# Designing a minibinder against AbgR

AbgR is a helix-turn-helix transcriptional regulator from Gammaproteobacteria. The site considered here spans several of its helices and an adjoining β-strand.

Target sequence: MREINLDQLRTLITIADTGSFNEAARQLHLAPPTVSLHISELEGRVGAKLLSRTRGKVRPTAIGENMVAHARRLLADVAFALDDISRQAQGLTGQVRLGASTGAIAYLLPRALEKLAQSHPHIDVHITILTSQQTP

Starting binder, 70 residues: SAAVFFIIKEKRDLERLRRPLRRTARRAGPRLSDADVEEVVDAILEFLRRNAPDGEPFGVVVHINVDEHQ

Structure prediction before any mutation:
Amino acid sequence: MREINLDQLRTLITIADTGSFNEAARQLHLAPPTVSLHISELEGRVGAKLLSRTRGKVRPTAIGENMVAHARRLLADVAFALDDISRQAQGLTGQVRLGASTGAIAYLLPRALEKLAQSHPHIDVHITILTSQQTP
Amino acid sequence: SAAVFFIIKEKRDLERLRRPLRRTARRAGPRLSDADVEEVVDAILEFLRRNAPDGEPFGVVVHINVDEHQ
């Protein structure tokens, strides 16, 4: 049994978002054959096509839409966990949160999130921006 | 809680995140009002407009947790 790796999921999401294998290859810094291999391996594991070509664009199939939704959640959880561990390894204390306060973290909140935190203290939002140099 | 990951080509494309962010917020807090969902989504998009890089693609991870104690 072959496991699905996170790079394959990232490739799927990128193709879904761009509509193009070549654009996904460029954004991910991968050779086009590698992008194709990621998709064929995922489709082989699932036993179904995840992408189709319609009117010259690549789009998810119905099963592919569900797989993309799952992949987004999985990758977000991984990124969140890695960011959390990295901050702990650097000796940082606390977290940036909206809503329920966890100490002296409010100085990291931009003004837009400050308004949300004041009106909805029960909602906690973490946003991470990843550049190409920091993409896991 | 609920989380979502996007790859964004340009800042002008951020508004396309509104619908999937609504779904993510609803997932995190099924009892949130429609007004609360929009307020959360508006705050996320405003943050991204101010803080995301210009001129190159970028990834975004959004994690929403709602404490629904009653």

Every structure and binding outcome below is a prediction, with no measurement behind it.

At the start, the binder's first strand lies against target Arg72 and Leu75. Its second strand pairs with the target backbone from His122 to Leu130, while its second helix covers target Leu116, Ile123, Val125, Ile127 and Ile129. Each candidate is made from the running best and compared with it.

## The binder's two strands

Here is what I7A, K9I and G59T do to the starting binder: they raise predicted affinity greatly. Thr59 keeps glycine's backbone hydrogen bond to target Leu130, and adds side-chain contact with it and a hydrogen bond to target Thr135. Threonine suits strands, which may help. Positions 7 and 9 only graze the target before and after, and the pose shifts, so credit cannot be assigned. This candidate becomes the running best.

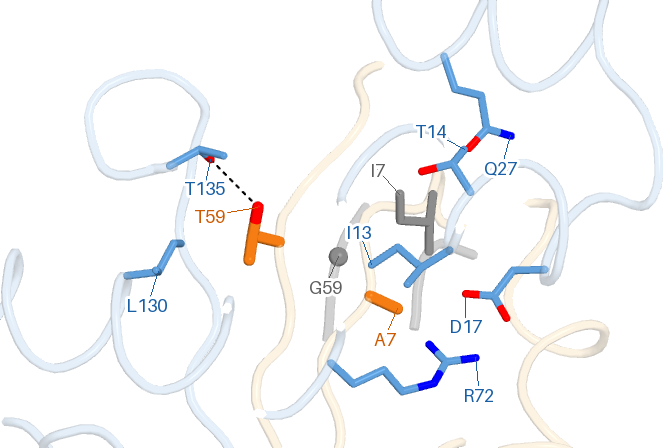
G59T and I7A near target Ile13, Arg72, Leu130 and Thr135, with old side chains gray, new ones orange and target residues blue. Dashes in these pictures mark polar contacts in a single prediction; the text follows the consensus of the predictions, so the two can differ.

V4P, I9P and T59G are likely to be highly detrimental to binding. Pro4 gives up valine's contacts with target Arg73 and Ala76, Pro9 loses a faint touch on target Gln27, and Gly59 retains only the backbone bond. The pose shifts again. Proline lacks a backbone NH, so it may also disturb the first strand.

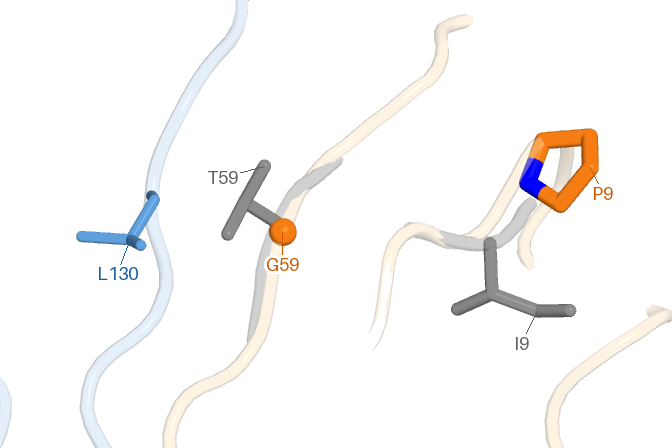
T59G and I9P with target Leu130, the old binder laid onto the new pose.

If F5Y, A7R and I9H are engineered in, the target is expected to find a much looser partner. Tyr5 reaches target Ile13, Leu75 and Ala76 as well as Arg72, His9 hydrogen-bonds to target Gln27, and Arg7 stays peripheral. However, binder Val4 and Phe6 lose interactions with that same Arg72–Ala76 stretch, suggesting that the first strand is rearranged.

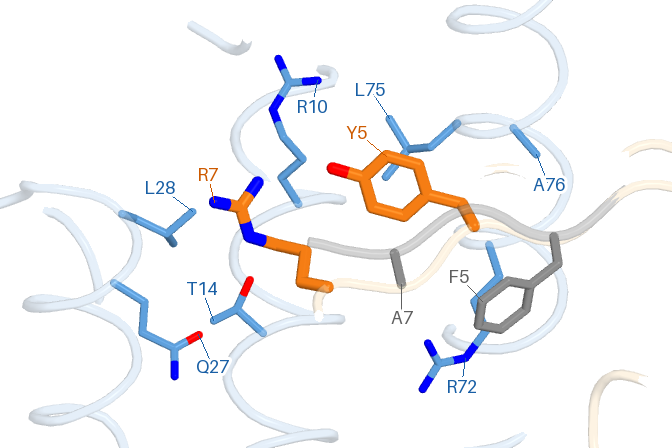
F5Y and A7R near target Thr14, Gln27, Arg72, Leu75 and Ala76.

## The helices and the paired strand

Adding E39V and L48R should make binding much weaker. In the running best, Glu39 rests against target His120 and Leu48 against target Ile129. The candidate cannot be placed reliably, so its contacts are unknown. A charged arginine beside nonpolar Ile129 is a plausible liability.

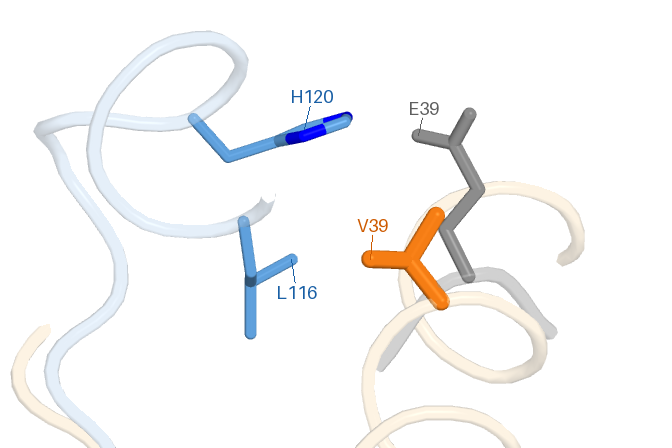
E39V near target Leu116 and His120, the candidate laid onto the earlier pose.

When R23S, P57M and F58V are introduced, predicted binding declines. Ser23 loses arginine's salt bridge to target Glu65. Met57 still meets target Gln27 and Val58 still meets target Ile129, though valine offers less surface than phenylalanine.

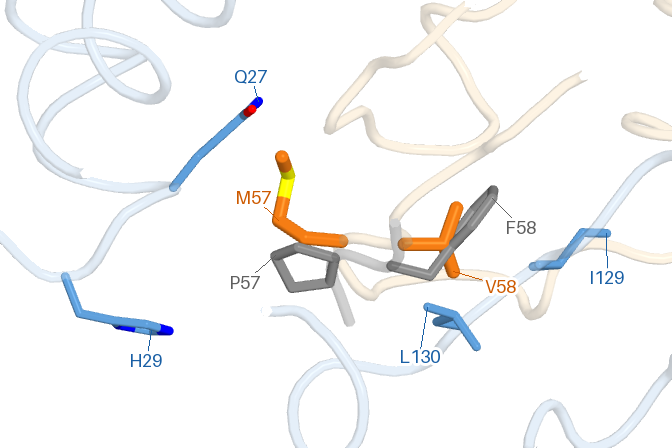
P57M and F58V near target Gln27, His29, Ile129 and Leu130.

The modelled effect of I44W, A52M and T59R is a steep drop in affinity. No dependable pose emerges. Ile44 originally sits against target Val125 and Ile127, Ala52 grazes target Ile129, and Thr59 engages target Leu130 and Thr135. All three replacements add bulk, so crowding is a reasonable guess.

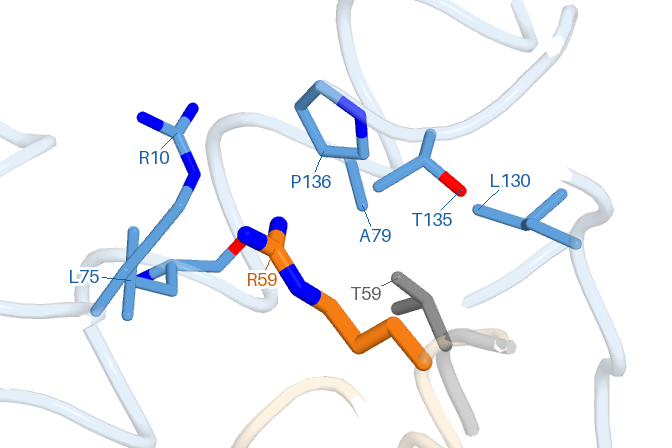
T59R near target Leu130, Thr135 and Pro136, the candidate laid onto the earlier pose.

I9M, V61G and N65H are likely to harm binding greatly. Positions 61 and 65 keep their backbone bonds to target Thr128 and Asp124, but Gly61 loses valine's contact with target Ala76, and Met9 leaves target Gln27. Strand pairing alone appears insufficient, and glycine may also loosen the strand.

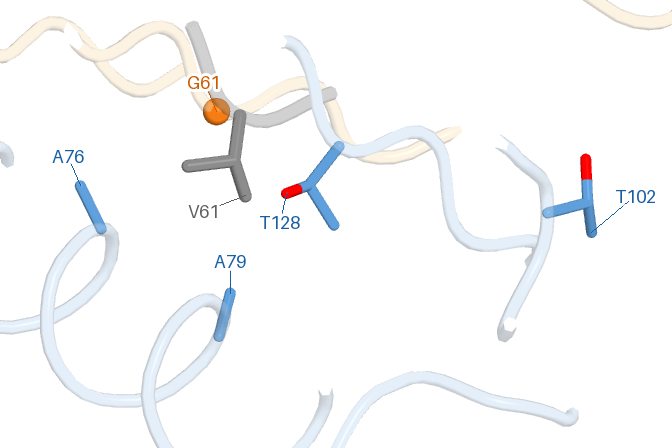
V61G near target Ala76, Ala79 and Thr128.

With F6L, I64Y and D67V engineered in, the target should find a looser partner. Leu6 keeps phenylalanine's contacts with target Arg72, Leu75 and Ala76 but falls short of Ile13. Tyr64 only brushes target Val125, where isoleucine sits snugly. Val67 keeps the backbone bond to target His122 but loses the packing against it.

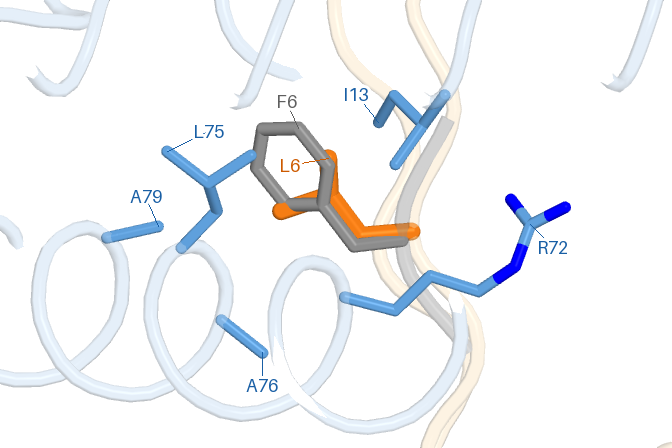
F6L near target Ile13, Arg72, Leu75 and Ala76.

## The loops and neighbouring positions

Adding A7H, R12Q and P57H should weaken binding considerably. Gln12 removes a like-charge encounter with target Arg26, His7 gains contact with target Thr14, and His57 stays against target Gln27. These look harmless, but binder Val4 and Phe6 again lose interactions, perhaps because a larger residue at position 7 displaces the strand.

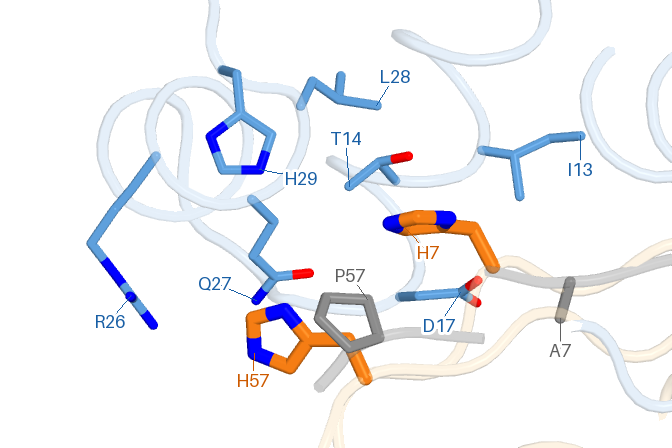
A7H and P57H near target Thr14, Arg26, Gln27 and His29.

When E10I, F58L and V60I are introduced, predicted binding falls sharply. Isoleucine cannot reproduce Glu10's salt bridge to target Arg26, and leucine removes the ring lying on target Ile129. Val60 originally just skims target Ile127 and Thr128. Without a trustworthy pose, the cause stays open.

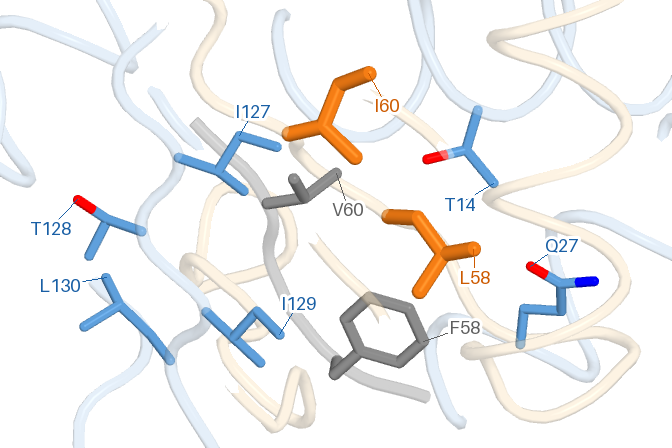
V60I and F58L near target Ile127, Thr128 and Ile129, the candidate laid onto the earlier pose.

Here is what E10G and V60P do: they raise predicted affinity. Gly10 trades the salt bridge for a backbone hydrogen bond to target Gln27, so that bridge appears dispensable. Glycine may allow a loop shape that other residues resist. Pro60 only skims target Thr128, while binder Ile8 gains contact with target Thr135 and binder Val61 with target Leu130. This candidate becomes the running best.

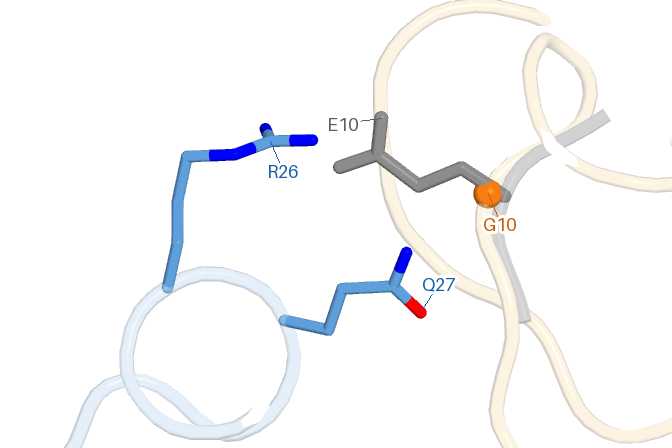
E10G beside target Arg26 and Gln27.

G10A and F47L are likely to be very damaging to binding. The model settles on no convincing pose. Alanine may restrict the loop that bonds to target Gln27, while leucine may underfill the space Phe47 occupies against target Leu108, Ala112 and Ile127. Either could be responsible.

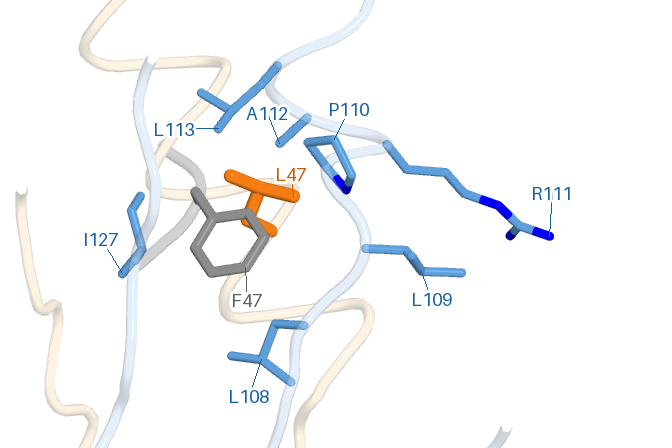
F47L near target Leu108, Ala112 and Ile127, the candidate laid onto the earlier pose.

If A7Y, V66I and Q70Y are built in, the target is predicted to find a far looser partner. The placement is again uncertain. Beforehand, Val66 contacts target Ile123 and Gln70 has no lasting partner. Tyrosine may be too large where Ala7 sits near target Ile13, Asp17 and Arg72.

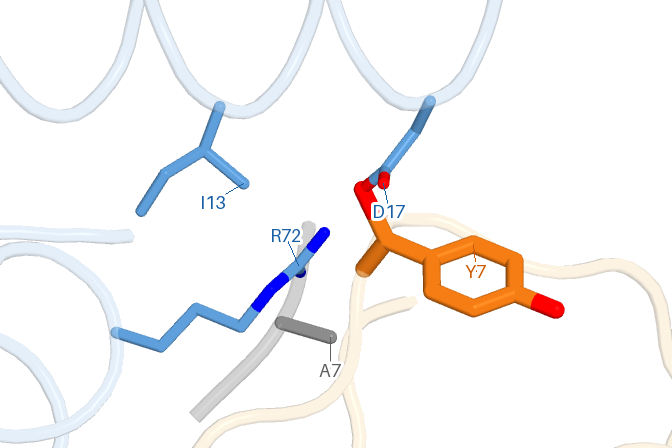
A7Y near target Ile13, Asp17 and Arg72.

## Around target His120 and the helical surface

Adding D36S, I64V and Q70I should make binding weaker. Ser36 hardly reaches target His120, which aspartate rests against, and Val64 loses isoleucine's contact with target Val125. Both shorter side chains plausibly leave gaps. Position 70 stays free of the target.

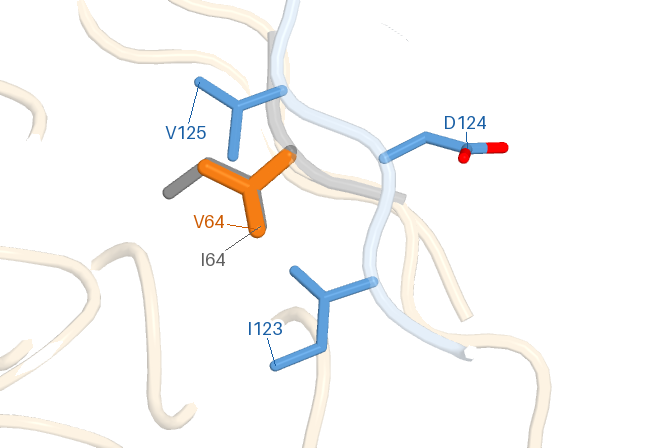
I64V near target Ile123, Asp124 and Val125.

When L32M, D36E and P57L are introduced, modelled binding declines steeply. Met32 maintains contact with target Ile123, and Glu36 stays on target His120 while adding a hydrogen bond to His122. Leu57, however, draws back from target Gln27, and binder Gly10 and Asp13 lose their bonds to it. Those losses may outweigh the gain.

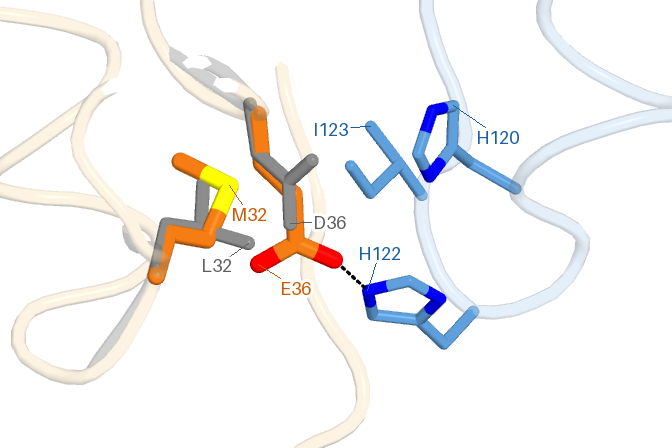
D36E and L32M near target His120, His122 and Ile123.

The computed effect of A7E, R27K and F58M is much lower affinity. No reliable complex results. Glu7 would bring negative charge near target Asp17, and Met58 removes the ring against target Ile129. Binder Arg27 only grazes target Glu65, Asn66 and Ala69, so its part is unclear.

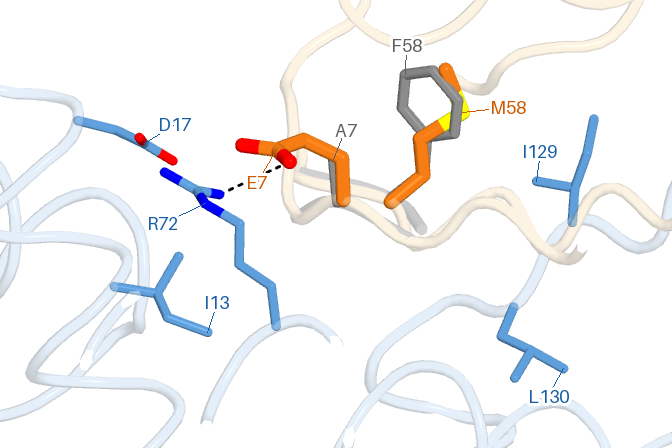
F58M and A7E near target Asp17, Arg72 and Ile129.

R16E, D36L and F58M are likely to be strongly detrimental to binding. Arg16 hydrogen-bonds to the backbone of target Thr18, whereas Glu16 bonds to target Gln27 and sits near the like-charged target Glu23, a probable repulsion. Leu36 adds contact with target Ile123 and Met58 stays on target Ile129, but binder Gly10 loses its bond to Gln27.

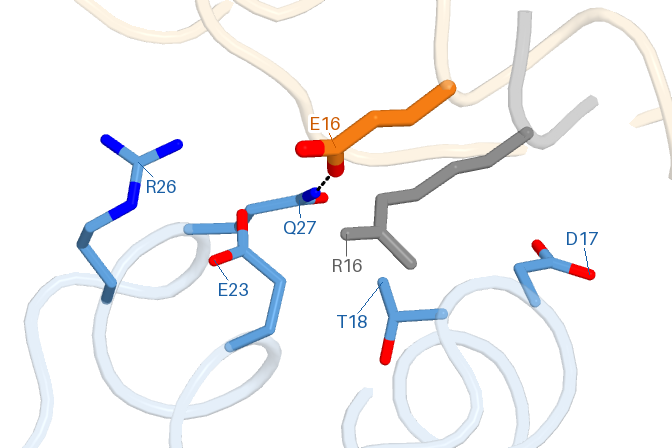
R16E near target Thr18, Glu23 and Gln27.

If R23K, R50E and H63E are engineered in, the target is expected to find a tighter partner. Lys23 preserves the salt bridge to target Glu65, and position 50 stays clear of the target. Glu63 keeps histidine's backbone pairing with target His126, adds a side-chain hydrogen bond to it, and lies against target Phe80. That is the most visible gain, though it is not tested alone. These replacements are kept.

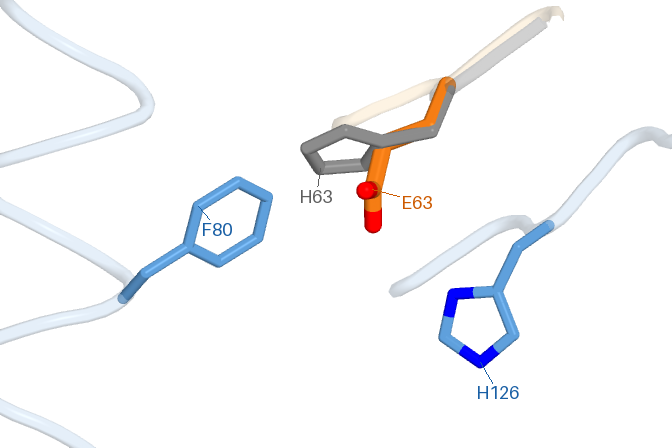
H63E beside target Phe80 and His126.

## What the target wants

The best design overall carries I7A, K9I, E10G, R23K, R50E, G59T, V60P and H63E. It is predicted to bind far better than the start, with a confidently modelled interface.

Final sequence: SAAVFFAIIGKRDLERLRRPLRKTARRAGPRLSDADVEEVVDAILEFLRENAPDGEPFTPVVEINVDEHQ

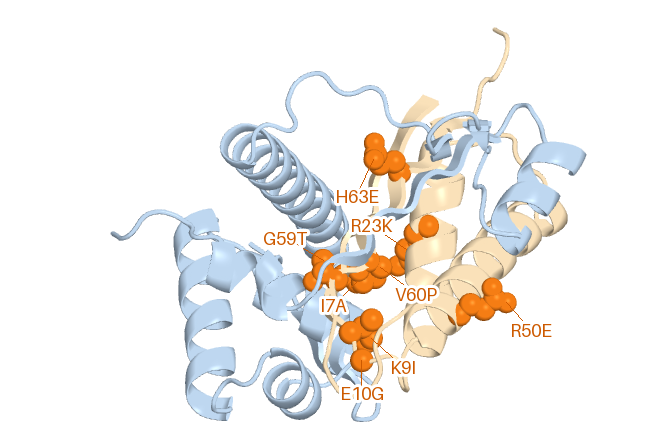
The final complex, with the target pale blue, the binder pale orange and side chains that differ from the start as orange spheres.

Because the replacements come in groups, preferences at single positions are inferences. The predictions favor a binder strand paired with target His122 through Leu130, reinforced by side chains: a small hydroxyl-bearing residue at 59 for target Thr135, valine at 61 for target Ala76 and Phe80, and a hydrogen-bond acceptor at 63 for target His126.

They also favor nonpolar cover. Binder Val40, Ile44, Phe47, Leu48 and Phe58 meet target Leu116 and the hydrophobic residues from Ile123 to Ile129, while Val4, Phe5 and Phe6 cover the target helix around Arg72. At the edges, the preferred design has alanine at 7, glycine at 10 and proline at 57, with Arg16 bonding to target Thr18 and a positive charge at 23 facing target Glu65.

The predictions argue against bulk at 7, 44 or 59, proline in the first strand, glycine at 59 or 61, and loss of the rings at 6, 47 or 58. They also disfavor charge beside target Ile129, an acid at 16, and new contacts that come at the cost of the bonds to target Gln27.